The target is a VOC domain-containing protein from Entotheonella.

Target sequence: MTVTVHAYISVTDLERGIAFYGQALGLSLRRRLDDDWAELDGASVPIFLLVRDRDPQSAGWTVHLDFLTDDLEASERRAREAGAELVREFQARVWGRMANMMDPFGNPFDLIEMAPGGYDRIQYPKQSG

Starting binder: MHEEVKREQKGDKIVLLLKNLENGNYVVAVIDLKKKHLRLILIKGSEEEAKQVAEVAAEEHLN

The predicted pose of the binder on its target:
Amino acid sequence: MTVTVHAYISVTDLERGIAFYGQALGLSLRRRLDDDWAELDGASVPIFLLVRDRDPQSAGWTVHLDFLTDDLEASERRAREAGAELVREFQARVWGRMANMMDPFGNPFDLIEMAPGGYDRIQYPKQSG
Amino acid sequence: MHEEVKREQKGDKIVLLLKNLENGNYVVAVIDLKKKHLRLILIKGSEEEAKQVAEVAAEEHLN
Repeated sequence: MTVTVHAYISVTDLERGIAFYGQALGLSLRRRLDDDWAELDGASVPIFLLVRDRDPQSAGWTVHLDFLTDDLEASERRAREAGAELVREFQARVWGRMANMMDPFGNPFDLIEMAPGGYDRIQYPKQSG
Repeated sequence: MHEEVKREQKGDKIVLLLKNLENGNYVVAVIDLKKKHLRLILIKGSEEEAKQVAEVAAEEHLN
């Protein structure tokens, strides 16, 4: 069975959106329609930027995007330099670390780093306990 | 286009591991059926790494 998964991200300005997601996450413009809509390539799903007015009170999120990285400090710095904000200090978990980020348009996203050695180093507990 | 590699359900939570057939990258989709909430974990890495992320997500360690 095959499916197609798309992710839409609301931005307030298309050129700024393309620039941010290119600089922060290495995504490249695949195609665009005027100044309203763009498709970005390079992620695990097609990511579409949609230009919409944003009311901070209506800036809720319907999809939570996490991006896996092999270097959390570098990825967070790259995202910040591109215009993202770190919402809180890095979160440590048994499986790795996470940076809660906000893009310049009010969309939350996370950067996730798995612990070195992956699954074997984390030593997950048995399902019963 | 994505191909389902693995599926696991624990109660109202479904975790899917999907492979993007166009670029070879992976997605772990975490679906909460009661809350109708979708988390997409986007992975530019190996299938082995993606399977590890899916296993952790099934155990709810990524919250």

All structures and binding effects described here are computed, and none has been measured.

## Candidate 1

E22→P + L62→I is predicted to bind worse than the starting design, which remains the current lead. Both positions lie in binder loops, where E22 grazes target R30 and L62 rests against target W95. The mutant cannot be placed reliably on the target. Proline restricts the backbone and isoleucine branches closer to it than leucine does, so either could disturb its loop.

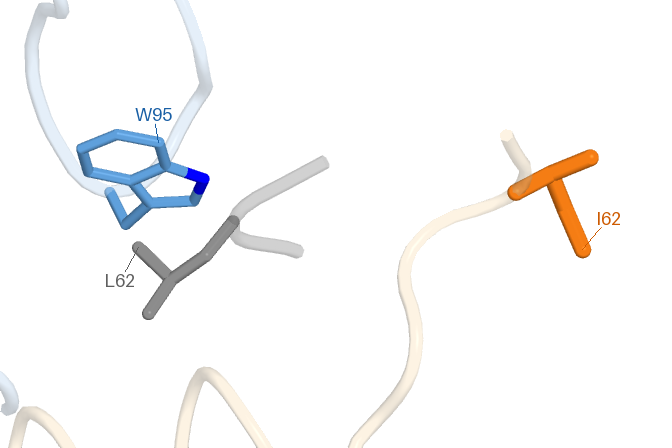
Binder L62→I near target W95, with the old side chain in gray, the new one in orange and target residues in blue. The close-ups each come from a single predicted structure, whose polar contacts are dashed; the discussion ignores those that don't recur across predictions.

## Candidate 2

With E3→I + L18→M + V27→I, predicted affinity decreases. In the lead, E3 on the first strand brushes target M1 and T2, L18 on the second brushes target V3 and V5, and V27 on the third sits against target S44 and V45. The mutant's pose is uncertain. A larger residue at 27 may crowd that contact, but its effect cannot be separated from the others.

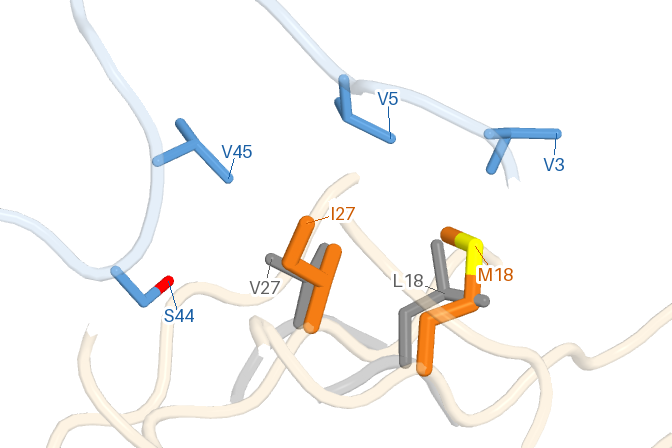
Binder V27→I and L18→M with target V3, V5, S44 and V45.

## Candidate 3

E3→W + L62→Y gives a large predicted loss. Aromatic rings replace the light contact of binder E3 with target M1 and T2 and the packing of L62 on target W95, and no dependable pose emerges. Both positions have now been changed in different ways without benefit, though never alone.

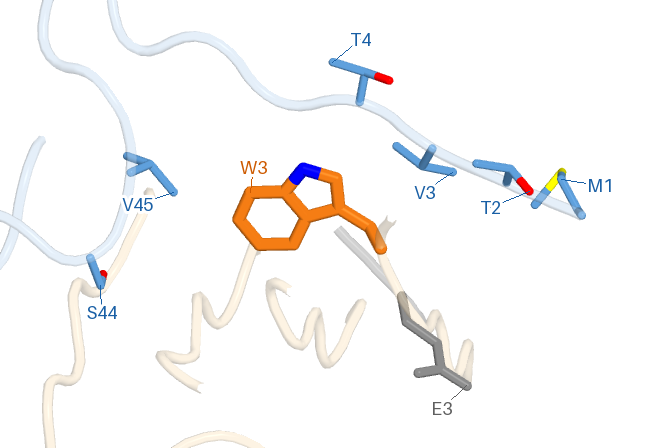
Binder E3→W with target M1 to T4, S44 and V45.

## Candidate 4

H2→Y + R39→K + V53→A is strongly disfavored by the calculation. Binder H2 pairs its backbone with target V3, nestles among V3, V5 and V45, and hydrogen-bonds to the S44 backbone. R39, on the fourth strand, bonds to target H64 and forms salt bridges with D66 and D110, while V53 in the helix covers target L68 and M114.

The mutant has no trustworthy pose. Tyrosine may be too large for the histidine site, lysine lacks arginine's broad hydrogen-bonding group, and alanine offers less hydrophobic surface.

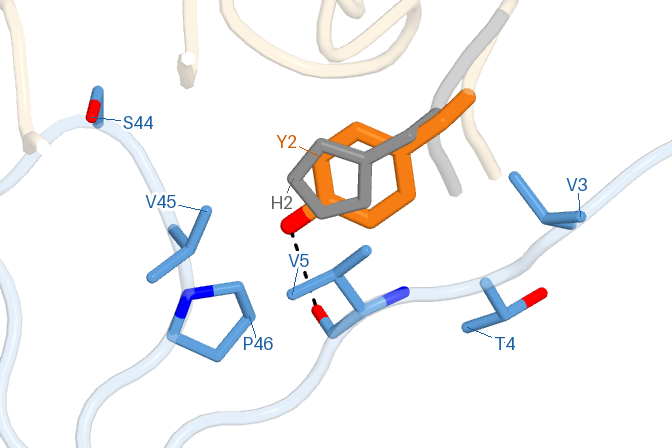
Binder H2→Y with target V3 to V5 and S44 to P46.

## Candidate 5

The modelled interaction gets much weaker with K10→R + Y26→F + L42→H. Binder K10 has no lasting target contact, and Y26 bonds to target S44 through its backbone, which phenylalanine could also do. L42 pairs its backbone with target D66 and L68 and packs against S44, V45 and F67. A polar ring in this largely hydrophobic spot is the likeliest problem, although the mutant's placement is too uncertain to show it.

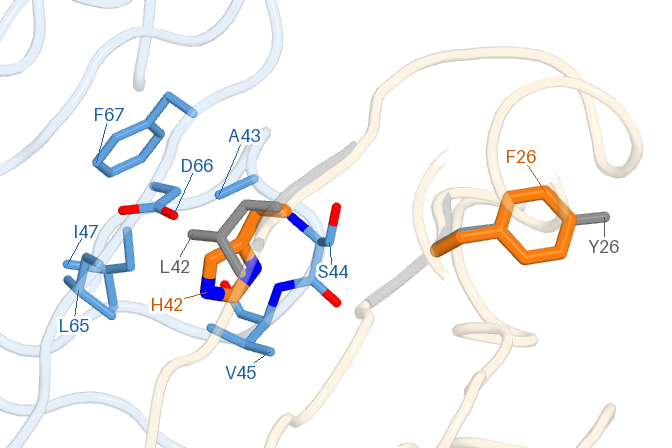
Binder L42→H and Y26→F with target residues including S44, V45 and F67.

## Candidate 6

L40→K + E49→M + Q52→M is predicted to bind far worse. Binder L40 pairs with the backbone of target H64 and D66 and lays its side chain on L65. In the helix, E49 touches target L68 and Q52 touches target Y119. The calculation finds no convincing arrangement for the mutant. Burying a lysine charge beside target L65 would plausibly be costly, though the methionines may contribute too.

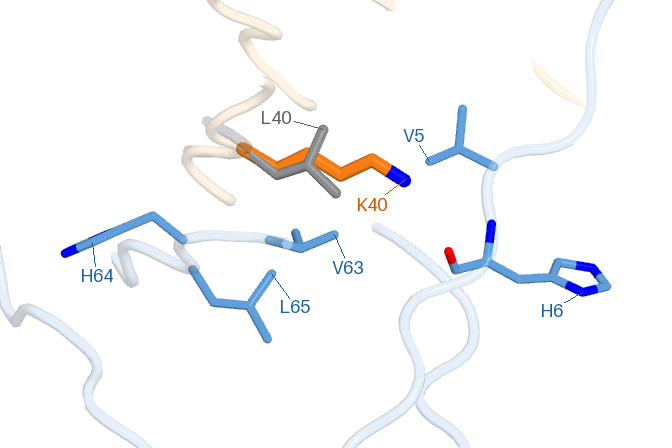
Binder L40→K with target V5, H6 and V63 to L65.

## Candidate 7

V5→I + H61→Y gives a predicted gain and becomes the current lead. Binder position 5, on the first strand, has no persistent target contact before or after. At the end of the helix, H61 grazes target W95, whereas Y61 makes no lasting contact.

Elsewhere, binder L38 gains packing on target W61, while the binder contacts of V27 with target S44, L62 with W95 and N63 with R93 disappear. These contacts do not clearly explain the gain, which may come from a change in the binder's own packing.

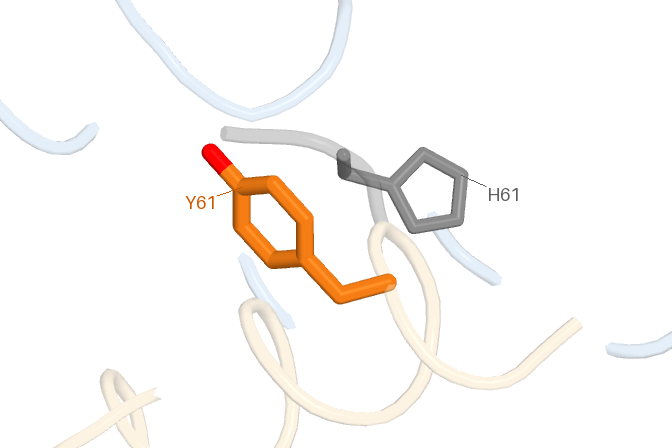
Binder H61→Y, with no target residue close enough to draw.

## Candidate 8

Predicted affinity decreases with Y26→W + R39→M. Binder W26 keeps the backbone bond to target S44. M39 still touches target D66 but loses arginine's packing on H64 and its salt bridges with D66 and D110. Binder V27 regains target S44, and a salt bridge between binder E22 and target R30 is lost. Leaving the target's aspartates without a positive partner is the most plausible cause.

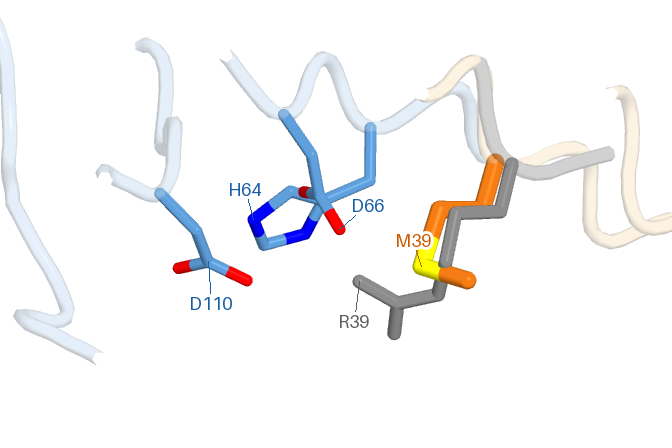
Binder R39→M with target H64, D66 and D110.

## Candidate 9

N25→L + Q52→E is favored by the calculation and is carried forward as the current lead. On the binder's third strand, N25 touches only target S44, while L25 covers both A43 and S44. In the helix, Q52's packing on target Y119 gives way to faint contact of E52 with M114 and G118. Binder L42 also loses touch with target S44. Leucine's wider nonpolar coverage of the target loop may explain the gain, but neither mutation is tested alone.

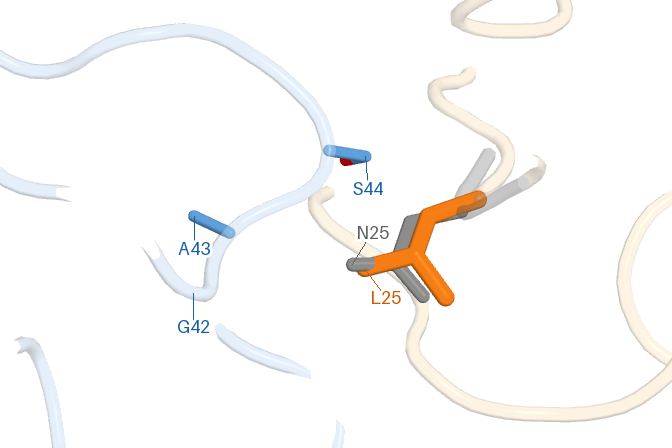
Binder N25→L with target G42, A43 and S44.

## Candidate 10

H2→Y + N20→S + N23→M brings a large predicted loss. In the current lead, all three binder side chains hydrogen-bond to target backbone: H2 to V5 and S44, N20 to S44, and N23 to A43. The mutant's position is unresolved. Tyrosine and serine put their polar atoms at different distances, and methionine is a poor hydrogen-bond partner, so this network probably comes apart.

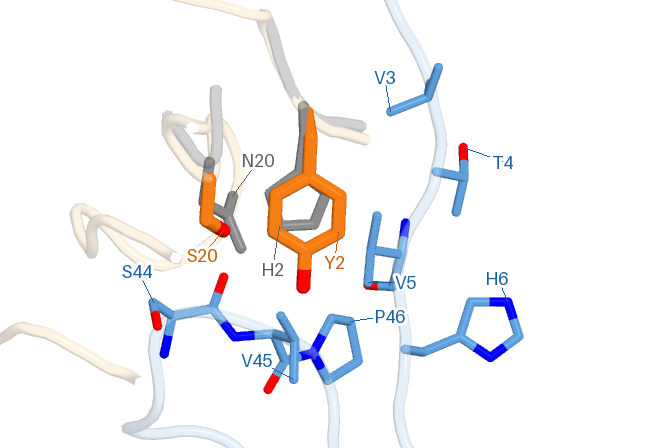
Binder H2→Y and N20→S with target V3 to H6 and S44 to P46.

## Candidate 11

The modelled interaction gets stronger with E8→M + D32→S + A54→S, which becomes the current lead. Binder positions 8 and 54 stay clear of the target, and position 32, on the third strand, only skims target W61 as either residue. The one new feature, binder E49 lying near the like-charged target D70, would ordinarily be unfavorable. The contacts leave this gain unexplained.

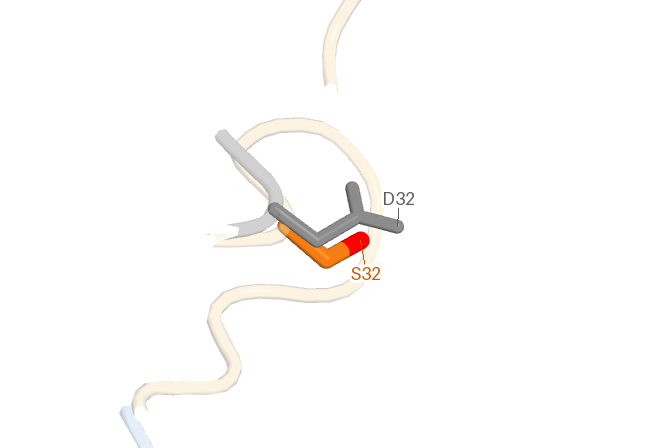
Binder D32→S, with no target residue near enough to show.

## Candidate 12

K36→R + V56→F is disfavored by the calculation. On the fourth strand, binder R36 preserves lysine's bond to the target A59 backbone, its packing on G60 and W61, and its backbone pairing with T62. In the helix, V56 fits among target W95, M114, Y119 and I122, but F56 retains only W95 and M114. The ring probably fits this hydrophobic patch less well than compact valine, and the loss comes even though binder E49 no longer sits close to target D70.

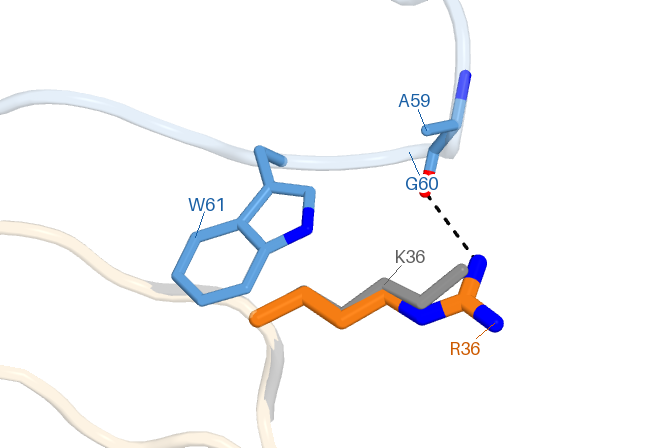
Binder K36→R with target A59, G60 and W61.

## Candidate 13

With K36→Q + R39→K, predicted affinity decreases sharply. Binder Q36 holds none of lysine's contacts with target A59 to T62, and K39 holds none of arginine's with H64, D66 and D110. Binder V53 also leaves target L68 and M114, and E49 moves away from D70, suggesting a wider shift. Together with candidates 4 and 8, this hints that position 39 needs arginine's shape as well as its charge, though the change at 36 could also be responsible.

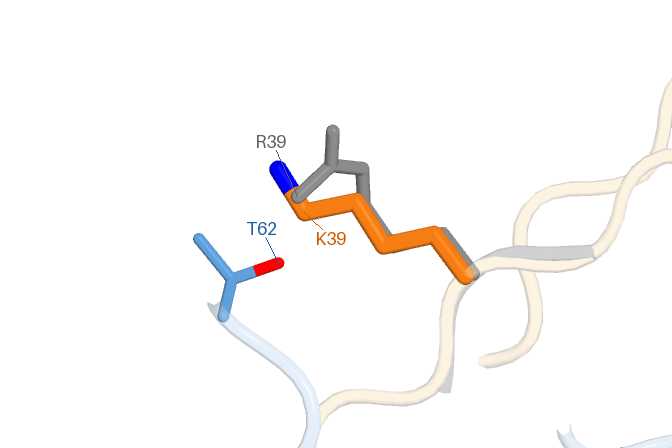
Binder R39→K with target T62.

## Candidate 14

S32→D + L42→H is predicted to bind much worse, and its pose is unreliable. Position 32 returns to its starting residue at the fringe of target W61, while binder L42 gives up its hydrophobic fit against target V45 and F67. Since aspartate at 32 allows a defined complex in earlier leads and L42→H also appears in candidate 5, histidine is the stronger suspect.

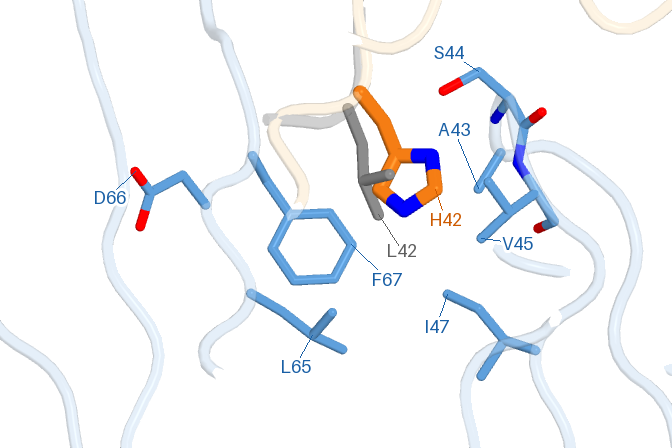
Binder L42→H with target residues including V45, L65 and F67.

## Candidate 15

The calculation strongly disfavors H37→F + E59→D. Binder H37, on the fourth strand, lies against target T62, and E59 in the helix brushes target I122, Y124 and P125. No clear binding mode is found for the mutant. Phenylalanine removes polarity and aspartate suits helices less than glutamate, but the modest original contacts do not account for so large a loss.

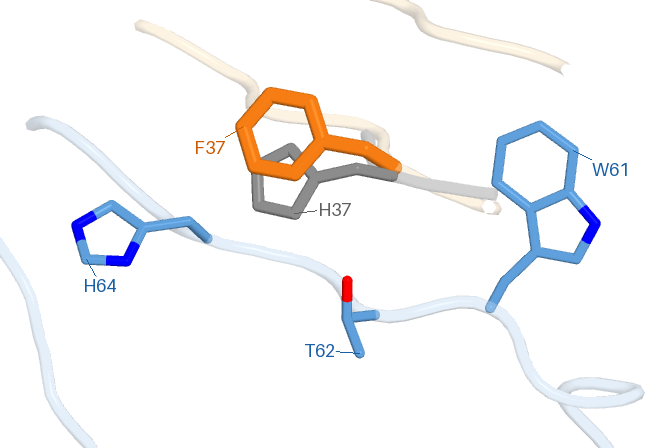
Binder H37→F with target W61, T62 and H64.

## Candidate 16

H2→R + L42→I makes the modelled interaction far weaker, with no well-defined pose. Arginine brings length and charge to the site where binder H2 fits among target V3, V5 and V45. Isoleucine keeps position 42 hydrophobic but changes its shape against target V45 and F67. Both sites may be selective for shape, although either mutation could dominate.

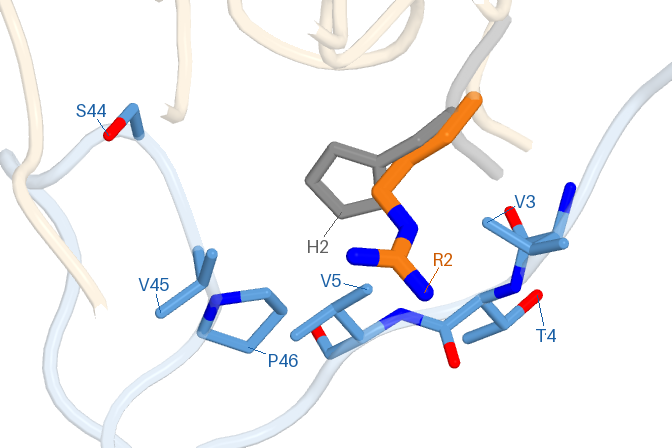
Binder H2→R with target V3 to V5 and S44 to P46.

## What the predictions favor

The best design is candidate 11, carrying V5→I + E8→M + N25→L + D32→S + Q52→E + A54→S + H61→Y. It has a confidently modelled interface and is predicted to bind far better than the start.

Final binder: MHEEIKRMQKGDKIVLLLKNLENGLYVVAVISLKKKHLRLILIKGSEEEAKEVSEVAAEEYLN

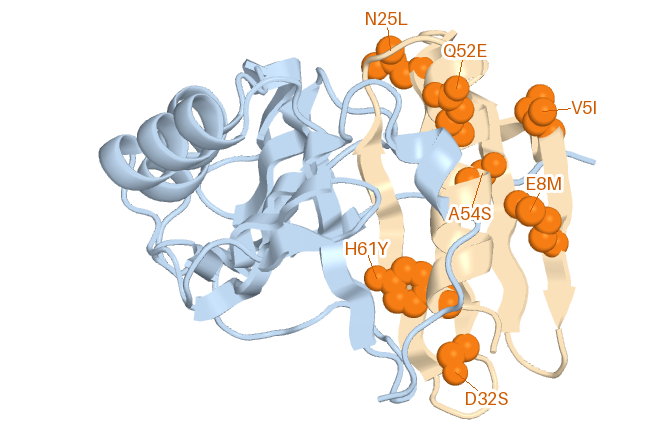
The final complex, with the target in pale blue, the binder in pale orange and side chains that differ from the start as orange spheres.

The predictions favor a binder strand, residues 36 to 43, that pairs backbone to backbone with target T62 to L68. Along it, they favor leucine at 40 against target V5 and L65, leucine at 42 against V45 and F67, and arginine at 39 facing D66 and D110. At 36, a long positive side chain reaches the target A59 backbone.

Target A43 and S44 are best served by backbone hydrogen bonds from binder H2, N20 and N23, with leucine at 25 covering them. On the helix, the predictions favor compact hydrophobic residues, with V53 on target L68 and M114 and V56 among W95, M114, Y119 and I122. In the final model, binder E52 also packs on target Y119, and E60 forms a salt bridge with R93.

Changes to avoid are polar or charged residues at binder 40 and 42, larger ones at 2 and 56, and replacement of R39. These are inferences from combined mutations. The predicted gains come from changes at the rim of the interface or away from it, with these central residues left intact.